The site on this target, a post-transcriptional regulator from Vagococcus, posed a problem of mixed chemistry. Aromatic and aliphatic side chains lay among acids, amides and exposed loop backbone, so a binder had to cover greasy surface without stranding the polar groups beside it. Every structure and outcome described here was computed, and none was measured.

The target sequence was: MTNKLKWREAFLLRHSLKRKLKEFHRAGYLNVVETEMWDYLIEKKWKSSSDKTITEYKNDIKNIVINDFFDYQQLKAQVKNVDSFDFGDIQDLL

The starting minibinder, of 84 residues, was: SEKEKMEKLKEKILEIAKQKPKSVPEYRAGIYILVSILRRAHPDKPPEVYSKMLNKLLNIYYQPYDSPQEIVDDIVAVIEKILN

Structure prediction before any mutation:
Amino acid sequence: MTNKLKWREAFLLRHSLKRKLKEFHRAGYLNVVETEMWDYLIEKKWKSSSDKTITEYKNDIKNIVINDFFDYQQLKAQVKNVDSFDFGDIQDLL
Amino acid sequence: SEKEKMEKLKEKILEIAKQKPKSVPEYRAGIYILVSILRRAHPDKPPEVYSKMLNKLLNIYYQPYDSPQEIVDDIVAVIEKILN
Repeated sequence: MTNKLKWREAFLLRHSLKRKLKEFHRAGYLNVVETEMWDYLIEKKWKSSSDKTITEYKNDIKNIVINDFFDYQQLKAQVKNVDSFDFGDIQDLL
Repeated sequence: SEKEKMEKLKEKILEIAKQKPKSVPEYRAGIYILVSILRRAHPDKPPEVYSKMLNKLLNIYYQPYDSPQEIVDDIVAVIEKILN
């Protein structure tokens, strides 16, 4: 965890994110939410970035692939929420 | 057997649905975890299967339901349809 967007960068990128969110919704992924898209970008795409231009950030948003997004959300949920949802009894399904 | 595994899954989902998810974020986390377990159990399925499953399961929370059993029945039905 090495890079967080400054307030001004997040402000400038907000429109690009909302546009990408609408694109996913129009493709039928109605339950994609903005907070999870920010988490994906900050933690997966941008955590080691330090000197991207605003154009490069906008391109990263534009190029989000839905399957990569969902892969991240599943991994994050397993790491962060194991104690909240005990599926341990069904591990033999694996 | 696959039938035995699915009945075990239904029982566990019902147990969790009665006790745990109180909010939209808690429900979403549970669904993400559930689908990750199913993905590990069925590694030969293409990734878009699980993206479709996630989208359908995440939508269930917003439906009008009279009981946790109805939610579980819909969750299981989605899983069965998509994996078969």

The binder's second helix lay against the target's helical stretch from F70 to N81. Its first helix met the tail, F85 to L94, and its third met the loop from G28 to N31. Each round applied replacements to the incumbent, the best design so far. Below, replaced positions are always the binder's, and the residues they contact are the target's.

In the first round, K12A with L34Y scored below the starting design. K12 had formed a salt bridge with D89, hydrogen-bonded to the D86 backbone and lain against I90, while L34 only grazed F87. The variant had no reliable placement on the target, so lost reach at 12 and added bulk at 34 were both possible causes.

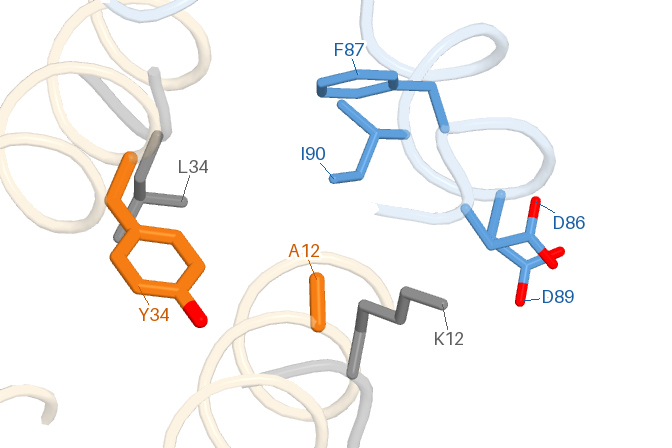
K12A and L34Y near target D86, F87, D89 and I90, with old side chains gray, new ones orange and target residues blue. The close-ups each come from a single predicted structure, whose polar contacts are dashed; the discussion ignores those that don't recur across predictions.

With E11K, N55D and N59G, computed binding went up greatly, and this design became the incumbent. N55 had hydrogen-bonded to the backbone of G28 and L30. D55 instead engaged the backbone of L30 and N31, added a bond from its own backbone to N31, and stayed against Y29. A carboxylate is well suited to accepting bonds from a loop's amide groups. Position 11 made no lasting contact and 59 merely brushed N31, so D55 was the likeliest contributor, although it was not tested alone.

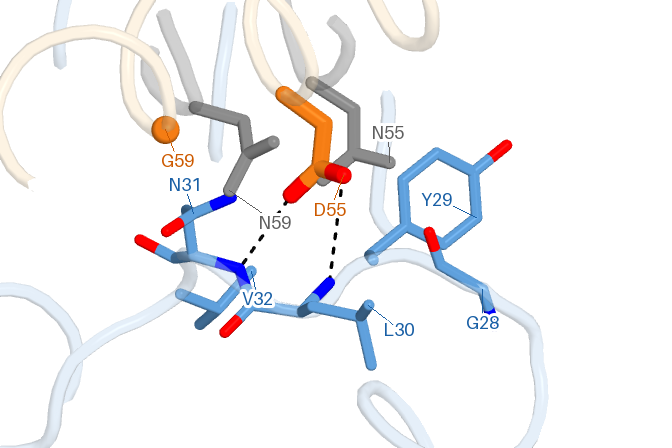
N55D and N59G beside the target loop from G28 to V32.

K12I, Y32H and L34W together made the modelled interaction much weaker, leaving no dependable pose. Besides removing the polar contacts of K12 and enlarging the residue beside F87, they replaced a tyrosine that had hydrogen-bonded to E36 and rested on F70, Q73 and Q74. Histidine probably could not span that surface.

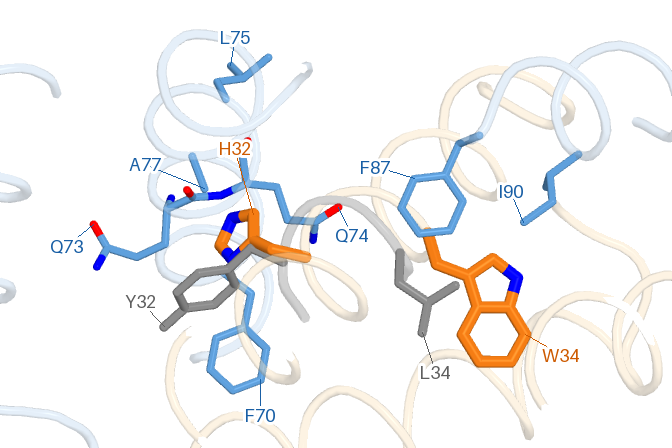
Y32H and L34W among target F70, Q73, Q74, A77 and F87.

The pairing of Y32H with L34D also scored far below the incumbent, and its position was uncertain. Loss of K12 was therefore not needed for such a fall. Aspartate put a charge where leucine had met F87, a plausible penalty that could not be separated from the histidine's.

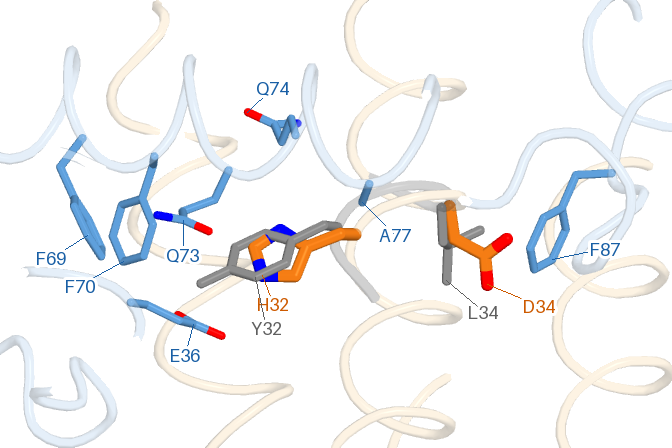
Y32H and L34D overlaid on the earlier pose, near target E36, F70, Q74 and F87.

Computed binding went down sharply with R28A and Y62L, and no clear binding mode emerged. R28 had paired with E36, lain along V33 and donated a hydrogen bond to the N31 backbone, none of which alanine's methyl group was likely to replace. Y62 had scarcely reached N31, making the arginine the more probable loss.

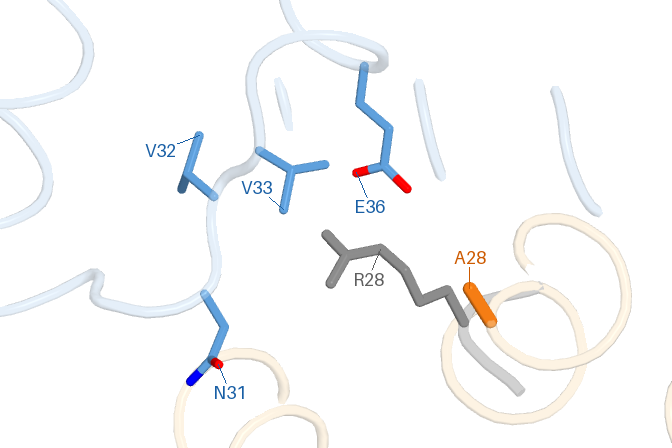
R28A overlaid on the earlier pose, beside target N31, V33 and E36.

The next round, I33V, L34Q and E48K, gave a weaker modelled interaction. I33 had covered A77, Q78, F85 and F87, but valine kept only A77. Q34 left F87 and just skimmed I90 and L93, while position 48 remained marginal. Binder Y32 gained a backbone bond to Q74, and binder L58 lost N31. Thinner nonpolar contact with the tail may have accounted for the decline.

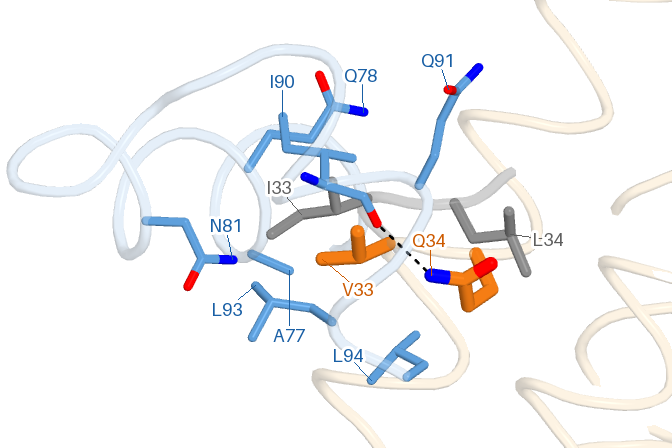
I33V and L34Q near target A77, Q78, N81, I90 and L93.

L9A with R28Y scored far below the incumbent and could not be placed with confidence. L9 had only slight contact with I90, although it may have supported the binder's fold. Tyrosine offered size but no positive charge for E36, suggesting that bulk could not substitute for arginine.

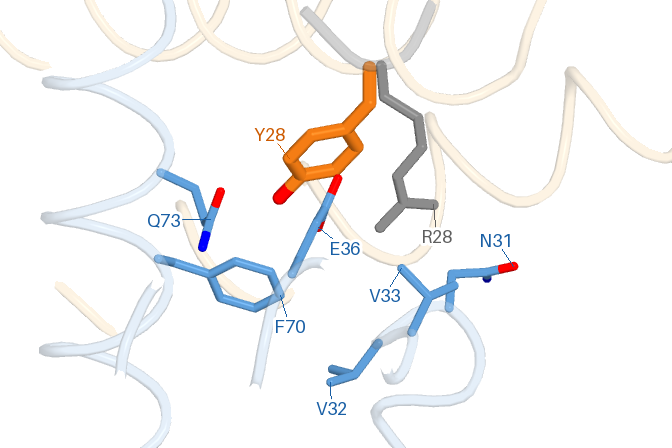
R28Y overlaid on the earlier pose, near target N31, V33 and E36.

For Y32F and A41I, computed binding went down. Phenylalanine preserved the ring's contacts with E36, F70, Q73 and Q74 but lacked the hydrogen bond to E36. Position 41 touched L94 both before and after. The missing hydroxyl was the visible difference, though crowding by isoleucine could not be excluded.

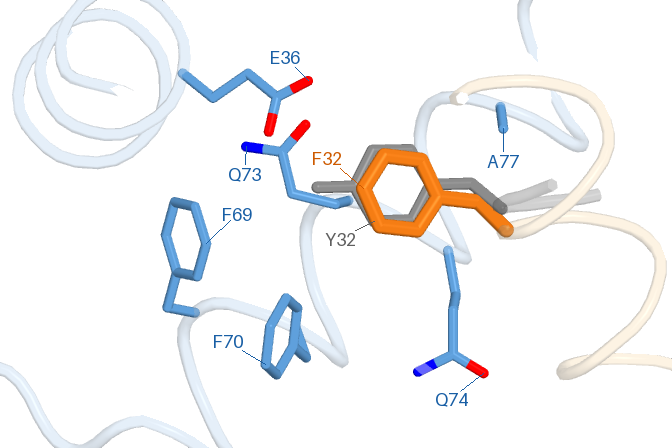
Y32F among target E36, F70, Q73, Q74 and A77.

K12L and E26K strengthened the modelled interaction, and both were carried forward. Leucine gave up lysine's links to D86, D89 and I90, retaining F87, which binder E15 and Q19 now also touched. Binder I33 exchanged F85 for I90. E26 had hardly met F85, whereas K26 formed a salt bridge with D86. The acidic tail thus apparently found a new charge partner while leucine suited its aromatic ring. The earlier setbacks with alanine and isoleucine at 12 had evidently not shown that lysine was essential.

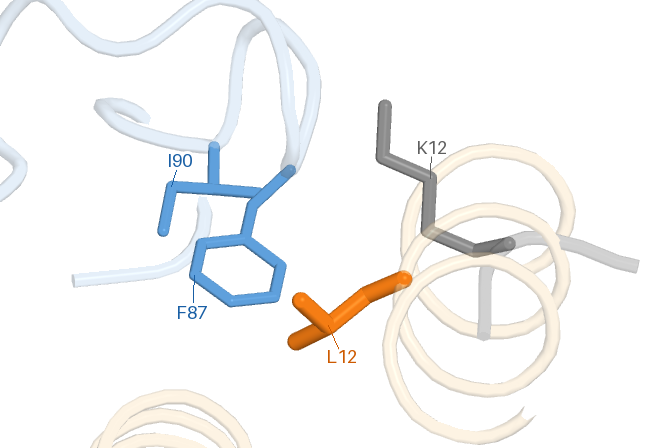
K12L near target F87 and I90, with the old binder superposed on the new pose.

E15H, I16R and G59A scored far below this new incumbent. R16 reached D86 and formed a salt bridge with D89, but positions 12, 15, 16 and 19 all lost F87, and K26 lost its bridge to D86. A59 remained peripheral, and binder I37 gained I90. A new ion pair seemed poor compensation for uncovering the phenylalanine.

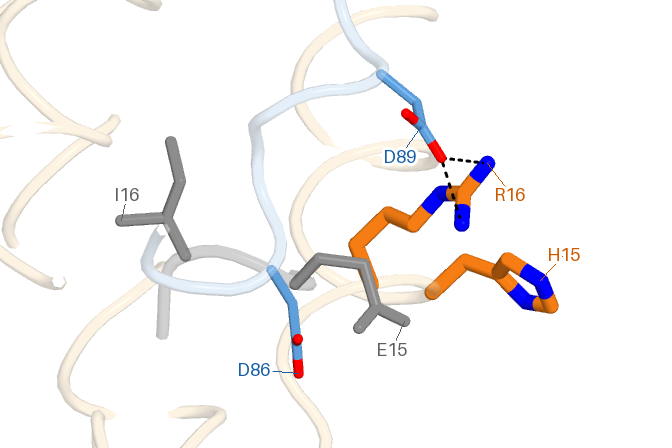
I16R and E15H near target D86 and D89, with the old binder superposed on the new pose.

The modelled interaction became much weaker with K26R and R39I, which yielded no trustworthy pose. The original residues had formed salt bridges with D86 and D71, respectively. Arginine at 26 conserved the charge, whereas isoleucine at 39 removed it, pointing tentatively to the D71 bridge.

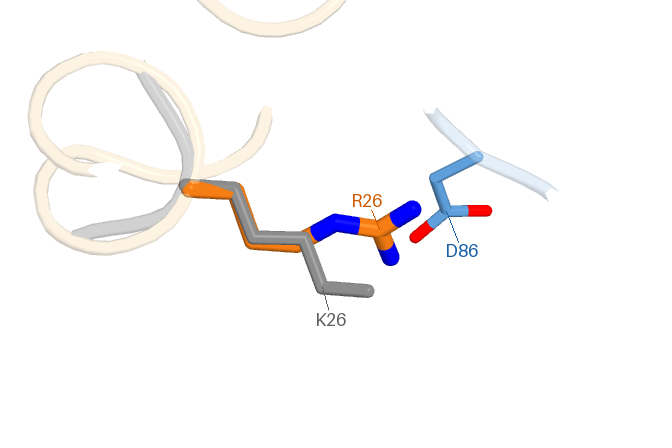
K26R overlaid on the earlier pose, beside target D86.

R40I and D55M lowered computed binding. I40 still touched L94. Methionine spread over Y29, N31, V32 and F70 and kept the bond from its own backbone, but could not reproduce aspartate's side-chain bonds to the loop. The first helix also slipped off F87 toward F85 and D92. Broader nonpolar contact apparently did not repay these losses.

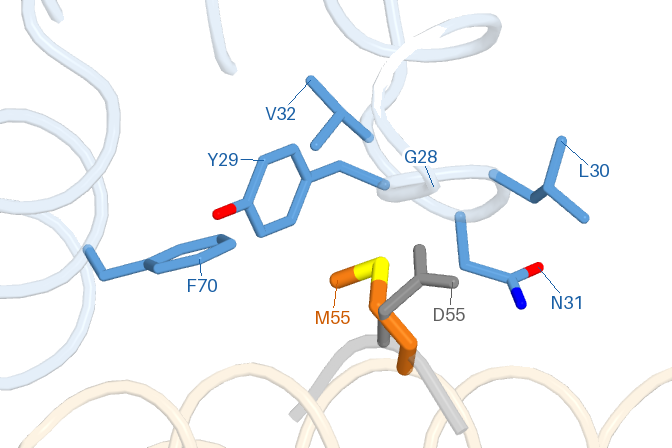
D55M against target Y29, L30, N31, V32 and F70.

A design carrying K26H, Y32N and V35N scored far below the incumbent, with its placement unresolved. Histidine, mostly neutral, was a doubtful partner for D86, and asparagine lacked the ring that had covered F70. V35 had only brushed Q74, so the other replacements were stronger suspects.

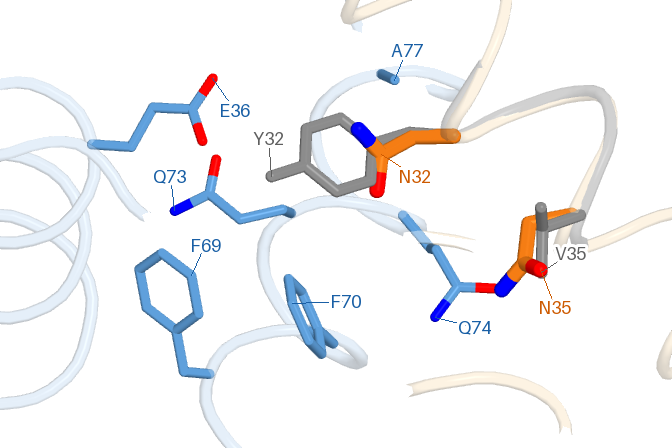
Y32N and V35N overlaid on the earlier pose, near target E36, F70, Q73 and Q74.

E15R, I33V and L54I left computed binding essentially unchanged, and the incumbent stayed. R15 kept F87, added F85 and G88, and bonded to both the carboxylate and backbone of D86. Valine lost N81 and I90 but this time held A77, Q78 and F87, while I54 preserved leucine's contacts with F70 and Q74. Binder I16 and Q19 left F87, so gains and losses may have cancelled.

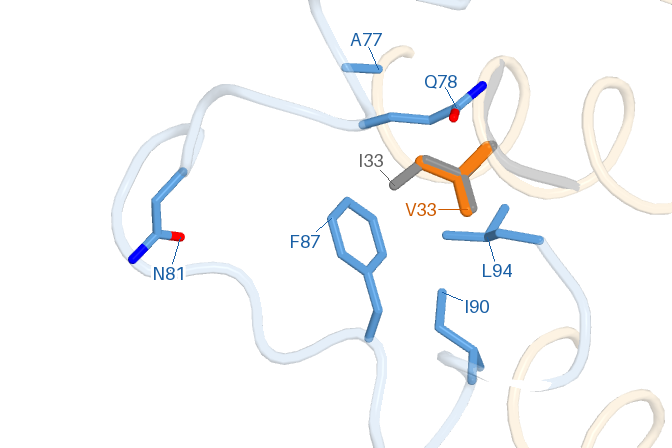
I33V near target A77, Q78, N81, F87 and I90.

With K5R, R28N and L54S, computed binding fell steeply and the pose became unreliable. K5 had lain against L93. Asparagine was too short and uncharged to be expected to mimic R28 at E36, and serine removed most of the side chain that had met F70 and Q74. Either loss might have sufficed.

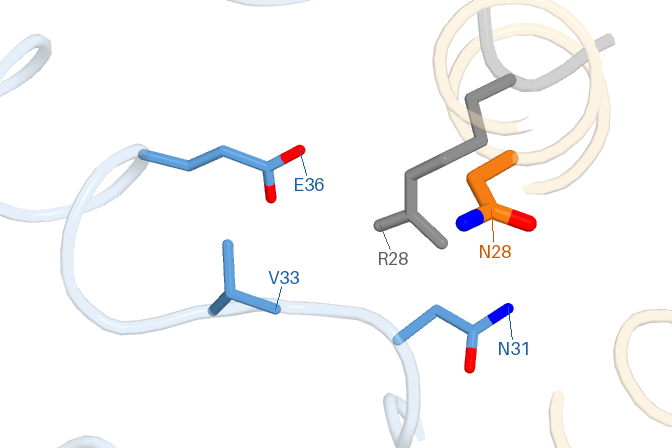
R28N beside target N31, V33 and E36.

S36Y with S51N scored above the incumbent and took its place. Tyrosine kept the backbone hydrogen bond to Q74 and traded serine's bond to Q78 for packing against Q74, Q78 and L94. N51 stayed on Y29 and F70 but lost the bond to N67, and binder E15 left F87. The likeliest source of the gain was the ring filling space between the target's helix and tail, although neither replacement was isolated.

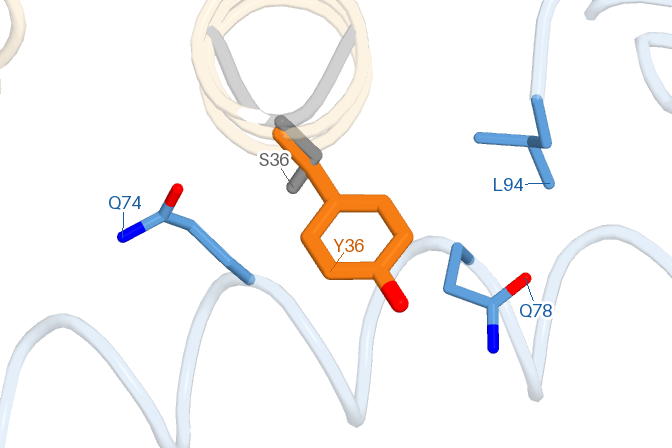
S36Y among target Q74, Q78 and L94.

K8M, R40F and P47S made the modelled interaction far weaker, without a credible pose. K8 had paired with D92 and touched L93, and R40 had lain on L94 and hydrogen-bonded to its backbone. Nonpolar substitutes could supply neither polar link. P47 had been marginal at N67, and its part was unclear.

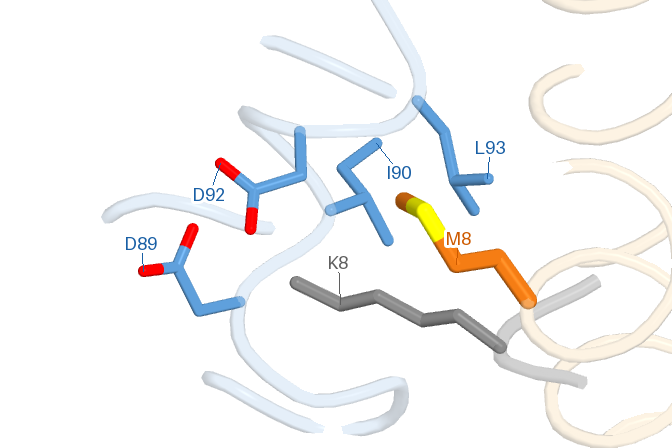
K8M overlaid on the earlier pose, near target D89, I90, D92 and L93.

Computed binding likewise dropped heavily for K5L, K26E and R39A, whose arrangement on the target was uncertain. K5 had only skirted D92 and L93. Glutamate at 26 put a like charge where lysine had paired with D86, and alanine removed the partner of D71. Since earlier incumbents had tolerated E26, its return alone was an incomplete explanation.

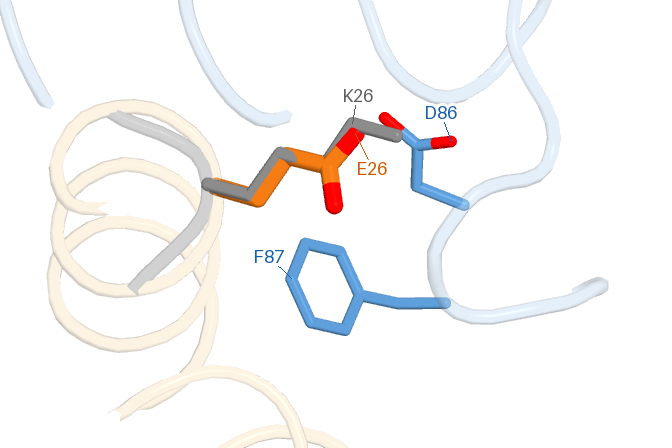
K26E overlaid on the earlier pose, near target D86 and F87.

The best design overall carried E11K, K12L, E26K, S36Y, S51N, N55D and N59G. It scored far above the start and had a confidently predicted interface.

Its sequence was: SEKEKMEKLKKLILEIAKQKPKSVPKYRAGIYILVYILRRAHPDKPPEVYNKMLDKLLGIYYQPYDSPQEIVDDIVAVIEKILN

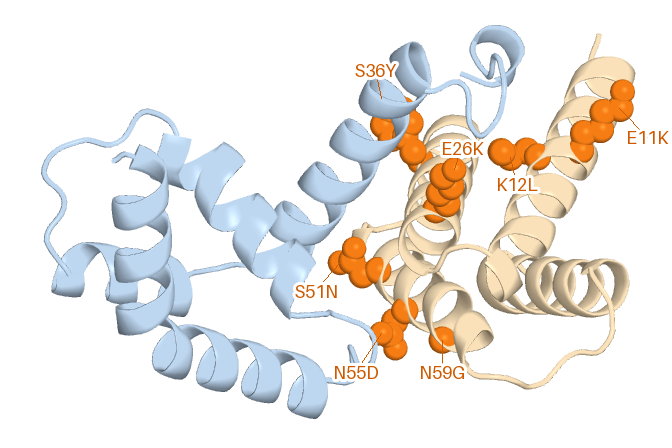
The final complex, with the target pale blue, the binder pale orange and side chains differing from the start as orange spheres.

Taken together, the predictions favored an interface centred on the binder's second helix. There, R28 and Y32 shared target E36, the tyrosine supplying both a hydroxyl and a ring for F70, while I33 and a large aromatic at 36 joined the target's helix to its tail. They also favored aliphatic residues at 12 and 16 against F87, a branched hydrophobe at 54 against F70, and aspartate at 55 for the L30–N31 backbone. Around these, basic residues at 8, 26 and 39 met D92, D86 and D71, and R40 bonded to the backbone of L94.

The predictions disfavored designs that replaced R28, Y32 or L34, traded these polar links for nonpolar bulk, or gained a salt bridge while broadly uncovering F87. Because replacements always came in groups, these preferences were inferences from recurring patterns.